A tyrosine on a strand of the target, a single-stranded DNA-binding protein from Flavobacteriales, lies against the second helix of a 92-residue minibinder.

Target sequence: MDIIGNIYSREAAEQKTETFRVQKFMLDASYFDNYTQTNRENFLKMQVKNAGIEKLAAIPDGSRVKVFFSIDGGFYDKGDGTKGHAQNLSAFNFEVIKLAENKPATPAAPAPQETDF

Starting binder: SNDSEDAKRFLNFLEFVFNPIDDEDFEAVANIINSLARRFPALAARFRTHMQRIKDQLRKVMANGGSEEEVNALENLVAALYTAVEEVAKAQ

All structures and effects here come from computation, and none from experiment. Residues belong to the binder unless marked as the target's.

## Positions 79 and 86

Problem: On helix 4, Ala79 rests against target Thr17 and Glu86 hydrogen-bonds to target Thr19. How do A79L and E86L affect binding strength?

Solution: Predicted strength decreases, so the start remains the working design. The mutant cannot be placed reliably. Crowding at 79 or losing a polar partner for target Thr19 may be responsible.

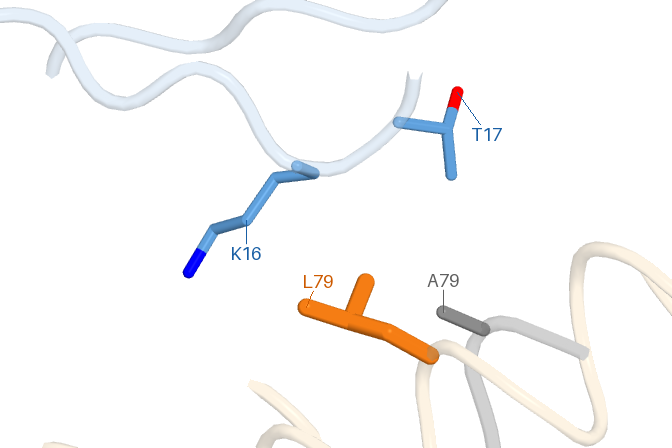
A79L near target Lys16 and Thr17, with the old side chain gray, the new one orange and target residues blue. Each close-up shows one of several predicted models, with close polar atoms joined by dashes; the text follows the consensus of the predictions, so the two can differ.

## Positions 22 and 79

Problem: Asp22 on helix 1 forms salt bridges with target Lys16 and Lys24, while Ala79 meets target Thr17. What do D22G and A79I do to binding?

Solution: They weaken predicted binding and are dropped. No dependable arrangement emerges. Glycine may loosen the helix, or bulk at 79 may again fit poorly.

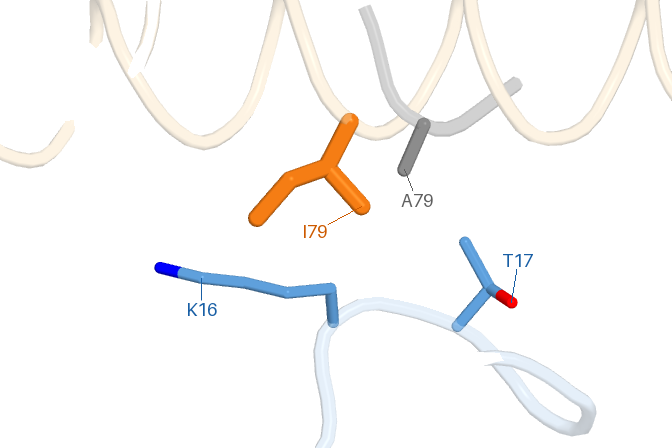
A79I beside target Lys16 and Thr17.

## Positions 13, 31 and 35

Problem: Phe13 grazes target Phe75 and Tyr76. On helix 2, Asn31 touches target Tyr76 and Lys78, and Ser35 touches target Tyr76 and hydrogen-bonds to the target's Asp77 backbone. How do F13V, N31H and S35D look?

Solution: Poor; modelled binding deteriorates, and they are discarded. The placement is uncertain, though aspartate at 35 could repel target Asp77.

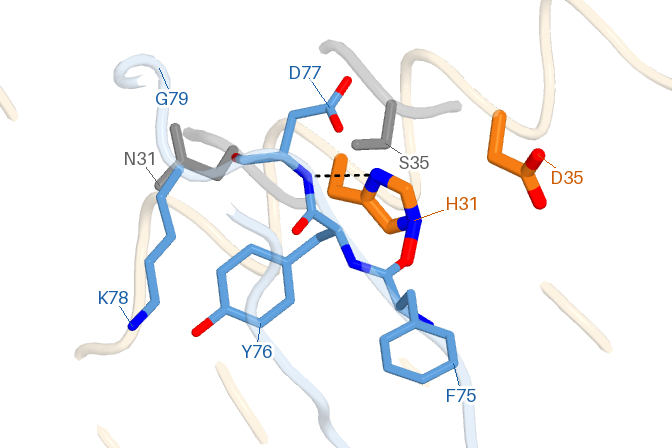
N31H and S35D near target Tyr76, Asp77 and Lys78.

## Position 9

Problem: Arg9 on helix 1 has no lasting target contact. Any binding benefit from R9K?

Solution: No predicted benefit or harm, so Arg9 stays. Lysine keeps the charge and likewise leaves the target alone. Phe16 gains contact with target Gln87, to little apparent effect.

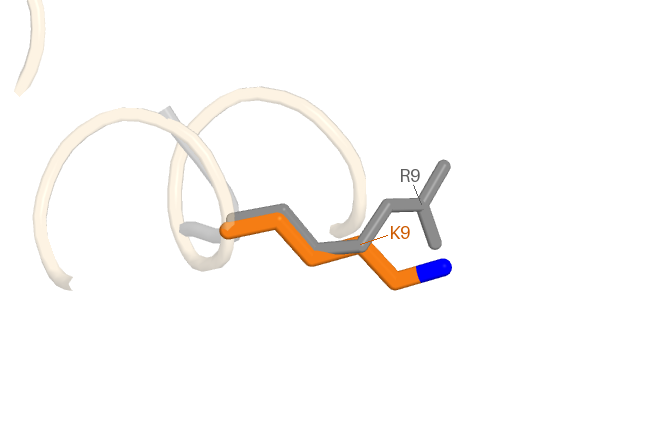
R9K, with no target residue close enough to draw.

## Positions 31 and 82

Problem: Asn31 lies against target Tyr76 and Lys78, and Tyr82 on helix 4 against target Thr17 and Phe20. Do N31D and Y82W compromise recognition?

Solution: No, predicted recognition improves greatly, and both enter the working design. Each keeps its partners, while Glu15 gains a hydrogen bond to target Gln47. Aspartate may complement the nearby lysine and tryptophan may bury more surface, but their contributions cannot be separated.

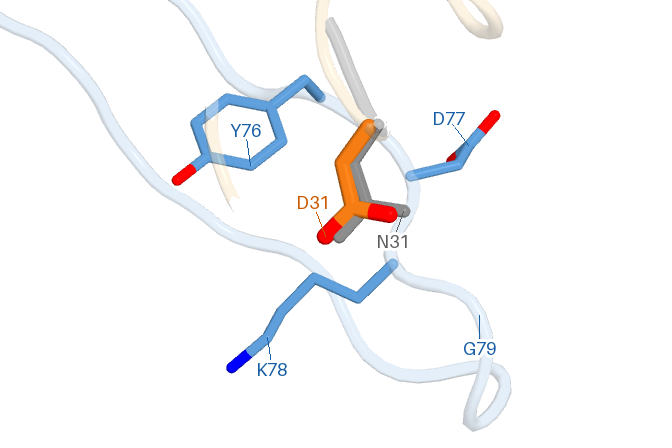
N31D beside target Tyr76 and Lys78.

## Positions 13, 34 and 35

Problem: Phe13 brushes target Phe75 and Tyr76, Asn34 has no stable target partner, and Ser35 meets target Tyr76 and Asp77. Tighter or looser after F13Y, N34R and S35T?

Solution: Tighter, as modelled, and all are kept. Tyr13 and Arg34 hydrogen-bond to the target backbone at Phe75 and Asp77 respectively, and Thr35 preserves serine's contacts. Ala28 reaches target Tyr76, while Asp31 leaves target Lys78. Satisfying exposed backbone groups plausibly explains the gain.

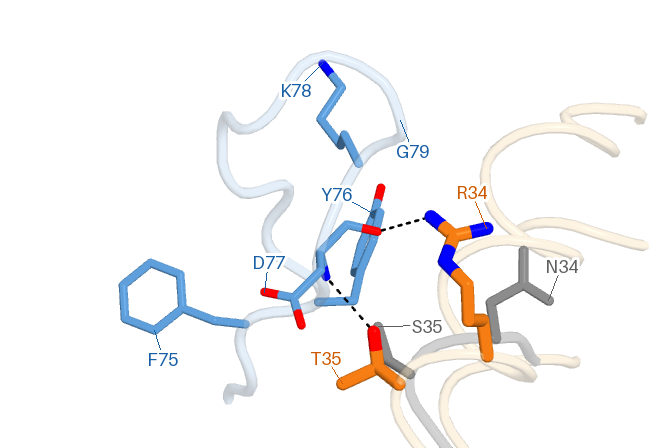
S35T and N34R near target Tyr76 and Asp77.

## Positions 19, 61 and 82

Problem: Asn19 on helix 1 hydrogen-bonds to target Lys24 and Asn88, Val61 is off the interface, and Trp82 covers target Thr17 and Phe20. What is the impact of N19D, V61T and W82F?

Solution: Computed binding strength falls sharply, and the mutant is dropped. Asp19 forms a salt bridge with target Lys24 but loses target Asn88. Phe82 keeps tryptophan's partners and Thr61 has none, so suspicion falls on losing asparagine's hydrogen-bond donor.

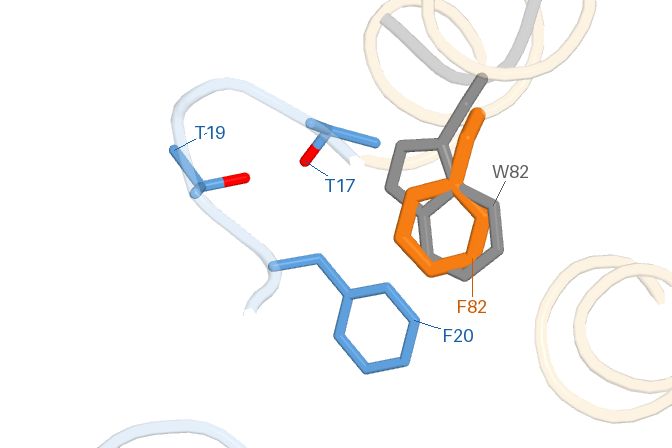
W82F beside target Thr17, Thr19 and Phe20.

## Position 20

Problem: Pro20 on helix 1 makes no consistent target contact. What does P20F do to binding?

Solution: It strengthens predicted binding and joins the working design. The ring settles against target Tyr76 and Ala86, and neighboring contacts shift, with Phe18 reaching target Thr17 and Ala28 leaving target Tyr76. Phenylalanine probably fills a gap, and removing proline may also relax the helix.

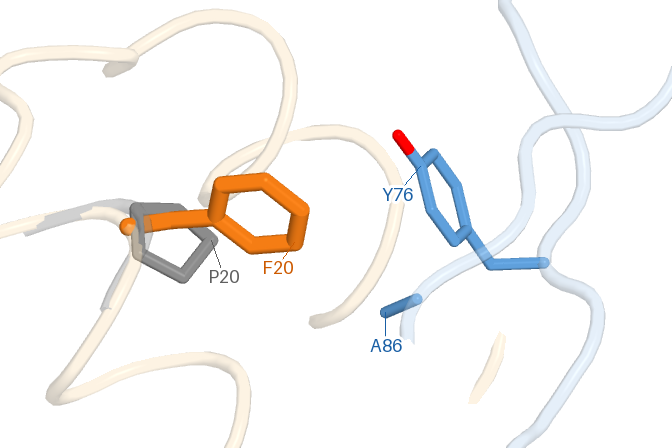
P20F with target Tyr76 and Ala86.

## Positions 22 and 82

Problem: Asp22 pairs with target Lys16 and Lys24 but sits near the target's similarly charged Glu14. Trp82 meets target Thr17 and Phe20. How do D22H and W82F look?

Solution: Unremarkable, with predicted binding about unchanged, and neither is kept. His22 only skims target Glu11 and Glu14, Phe82 retains its partners, and Asn12 hydrogen-bonds to target Asp72. Reduced repulsion may offset the lost salt bridges. Tolerance of W82F here further implicates N19D in the earlier loss.

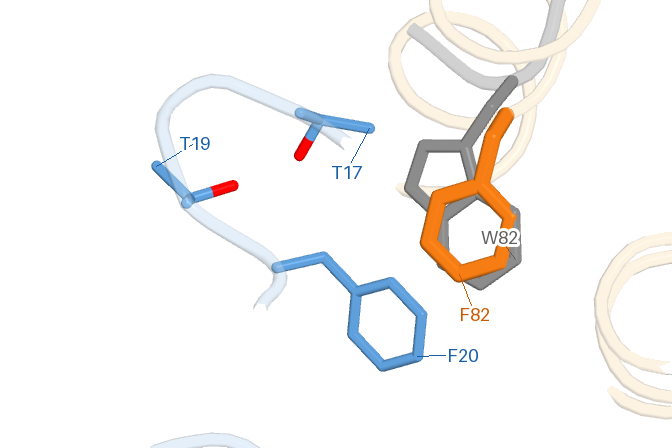
W82F near target Thr17, Thr19 and Phe20.

## Positions 46, 89 and 90

Problem: Arg46 on helix 3, and Ala89 and Lys90 on helix 4, lack regular target contacts. Any benefit from R46L, A89L and K90A?

Solution: None. They are a large predicted liability and are dropped. The binder has no trustworthy placement, and contacts do not explain why. Trading charges for nonpolar groups might disturb its fold.

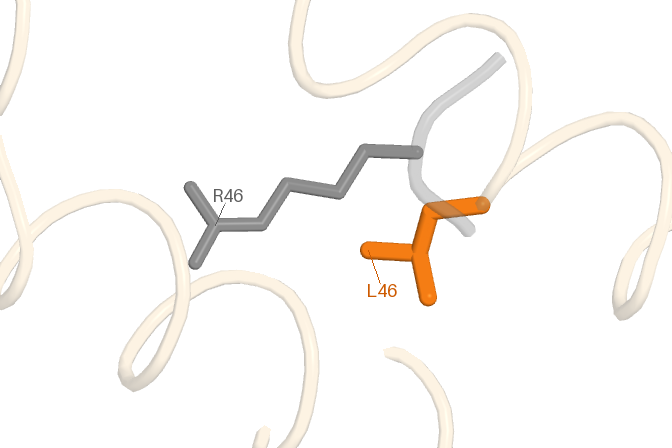
R46L laid onto the earlier design's pose, with no target residue close enough to draw.

## Positions 10, 12 and 87

Problem: Phe10 and Asn12 on helix 1, and Glu87 on helix 4, have no persistent target partners. Do F10I, N12M and E87R compromise recognition?

Solution: No, computed recognition improves, and all carry forward. Met12 lies against target Asp72 and Ala28 regains target Tyr76, while Ile10 and Arg87 remain off the interface. Methionine's flexible reach may extend the packing, though the other changes could act indirectly.

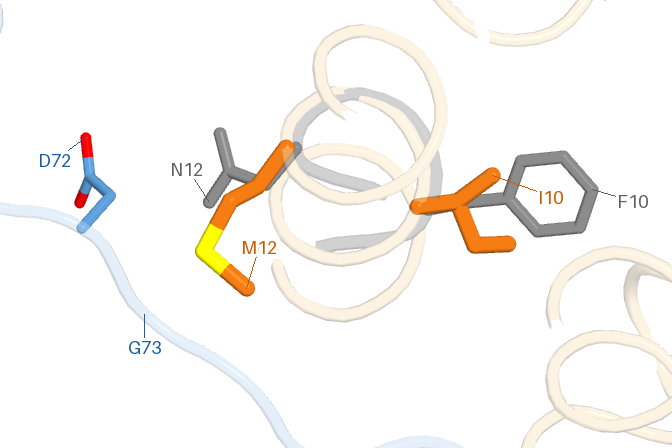
N12M and F10I with target Asp72 and Gly73.

## Positions 15 and 16

Problem: On helix 1, Glu15 touches target Phe20, hydrogen-bonds to target Gln47 and pairs with target Lys49. Phe16 covers target Gly73, Ala86, Gln87 and Asn88. Tighter or looser after E15D and F16R?

Solution: Much looser, by prediction, so neither stays. Asp15 keeps only the salt bridge. Arg16 pairs with target Asp72 but retains only target Ala86 from the ring's contacts. Aspartate is probably too short, and arginine a poor substitute for a flat ring over small residues.

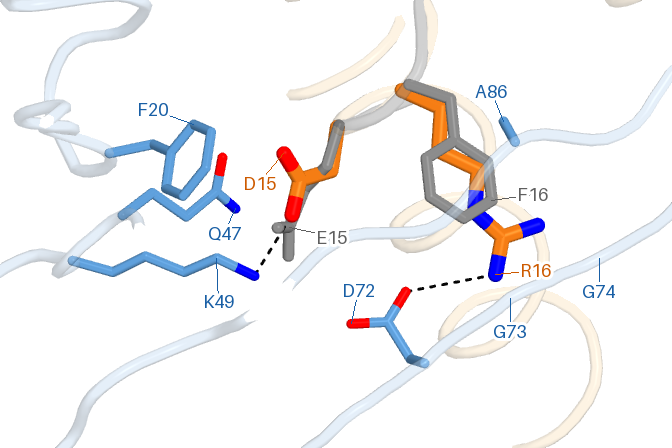
F16R and E15D near target Phe20, Gln47, Lys49, Asp72 and Ala86.

## Positions 20, 31 and 75

Problem: The binder's Phe20 touches target Tyr76 and Ala86, Asp31 meets target Tyr76 and Lys78, and Glu75 pairs with target Lys16. How do F20L, D31R and E75W affect binding strength?

Solution: Predicted strength drops steeply, and all are discarded. Leu20 loses the ring's contacts, and Trp75 replaces a salt bridge with packing. Arg31 adds a backbone hydrogen bond at target Lys78 but brings like charges together. Any of these could contribute.

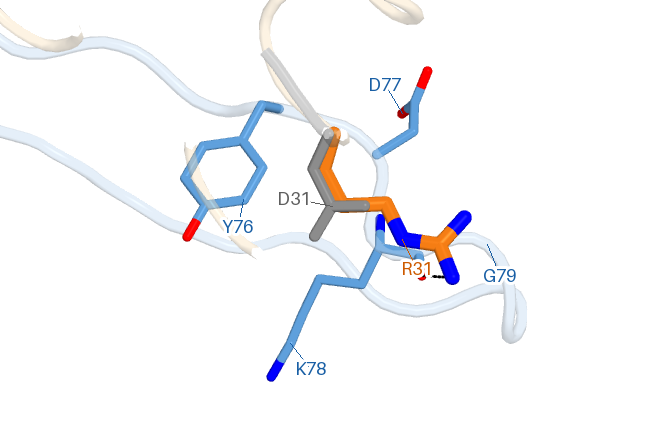
D31R beside target Tyr76 and Lys78.

## Positions 2, 68 and 77

Problem: Asn2 on helix 1, and Glu68 and Leu77 on helix 4, lie outside the interface. What do N2R, E68P and L77D do?

Solution: Nothing notable; modelled binding holds steady, and the working design stands. The replacements do not engage the target either, which probably explains the tie.

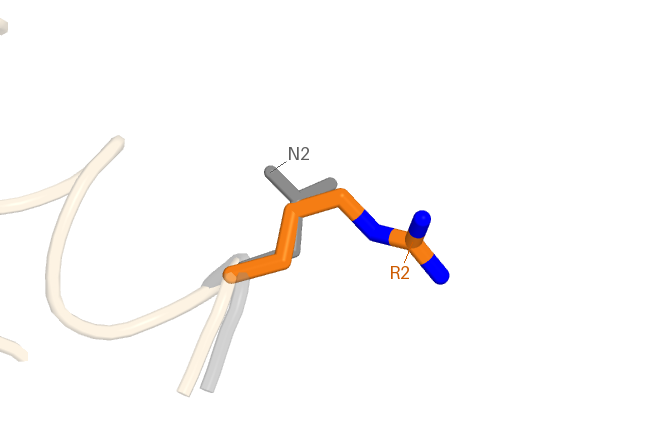
N2R, with no target residue near enough to show.

## Positions 4, 59 and 76

Problem: Ser4, Arg59 and Asn76, on helices 1, 3 and 4, lack stable target contacts. How do S4A, R59E and N76Q look?

Solution: Unremarkable, with expected binding essentially unchanged, and none is adopted. The new side chains also miss the target, so they presumably matter little.

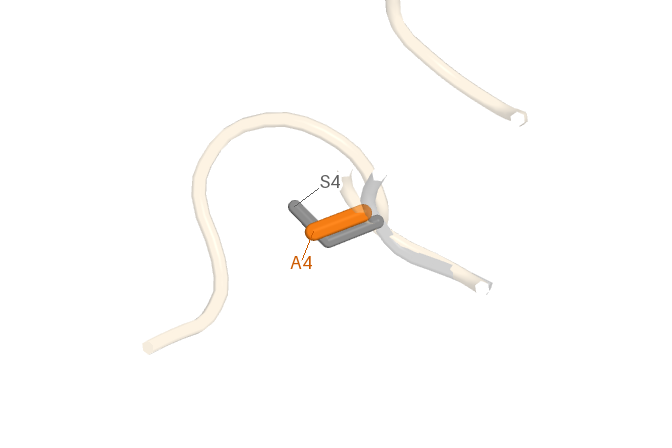
S4A, with no target residue in drawing range.

## Positions 16, 20 and 86

Problem: Phe16 covers target Gly73 and Ala86 through Asn88, the binder's Phe20 meets target Tyr76 and Ala86, and Glu86 hydrogen-bonds to target Thr19. Any benefit from F16W, F20H and E86Y?

Solution: None. They are a severe predicted liability and are dropped. Trp16 loses target Gln87 and Asn88, His20 merely brushes its partners, and Tyr86 trades the hydrogen bond for packing. Tyr13 loses its backbone bond, although Trp82 gains bonds to target Thr17 and Thr19. Larger or more polar rings may unseat helix 1.

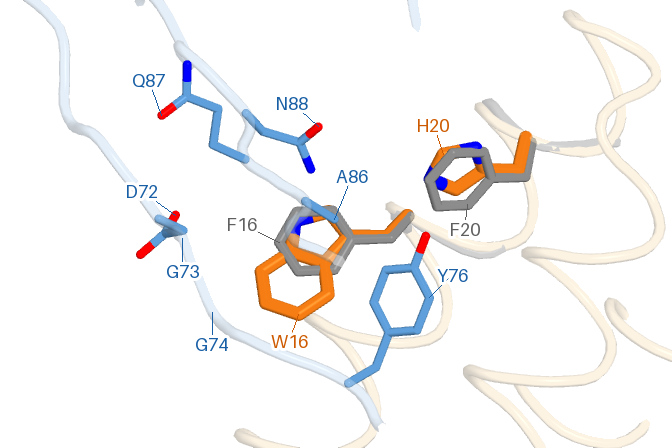
F16W and F20H near target Gly73, Tyr76, Ala86 and Asn88.

## Positions 4, 18 and 31

Problem: Ser4 is off the interface, Phe18 touches target Lys16, Thr17 and Phe20, and Asp31 meets target Tyr76 and Lys78. Do S4A, F18W and D31G compromise recognition?

Solution: No, predicted recognition is about the same, and the working design stands. Trp18 keeps the same partners, while Gly31 only grazes target Tyr76 and Asp77. Arg39 loses its backbone bond to target Phe75, and Glu75 its salt bridge. The larger ring may compensate.

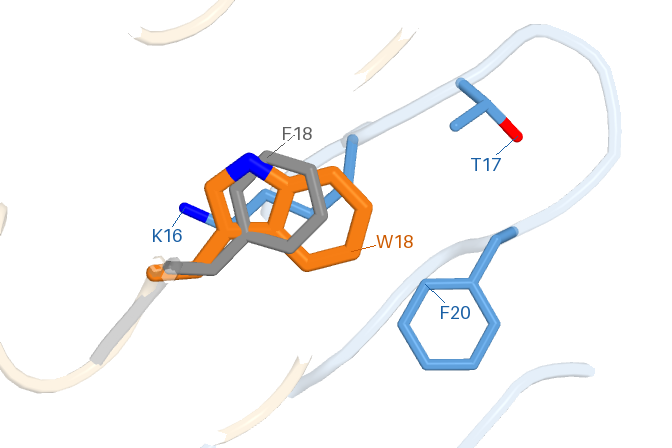
F18W beside target Lys16, Thr17 and Phe20.

## What the target wants

The best design carries F10I, N12M, F13Y, P20F, N31D, N34R, S35T, Y82W and E87R, and is predicted to bind far better than the start.

Final binder: SNDSEDAKRILMYLEFVFNFIDDEDFEAVADIIRTLARRFPALAARFRTHMQRIKDQLRKVMANGGSEEEVNALENLVAALWTAVERVAKAQ

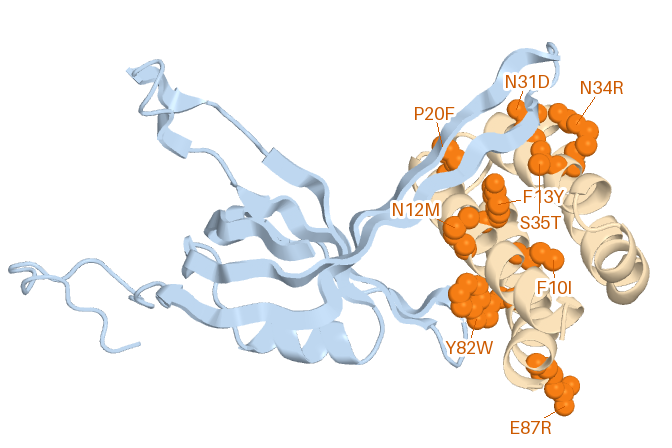
The final complex, with the target pale blue, the binder pale orange and side chains that differ from the start as orange spheres.

The predictions favor phenylalanines at binder positions 16 and 20, covering target Gly73, Ala86 and Tyr76. Beside them, they favor a long acid at 15 for target Gln47 and Lys49, an amide at 19 for target Lys24 and Asn88, and possibly methionine at 12. Hydrogen-bonding side chains at 13, 34 and 35 suit the target backbone at Phe75 and Asp77. Aromatics at 18 and 82 cover target Thr17 and Phe20, with some latitude in size.

The predictions disfavor shortening 15, charging 16 or 19, replacing either central phenylalanine, and making 46, 89 and 90 more hydrophobic together. Bulk at 79, arginine at 31, an acid at 35 and loss of the glutamates at 75 or 86 are also suspect. Most of these preferences come from combined changes and remain inferences.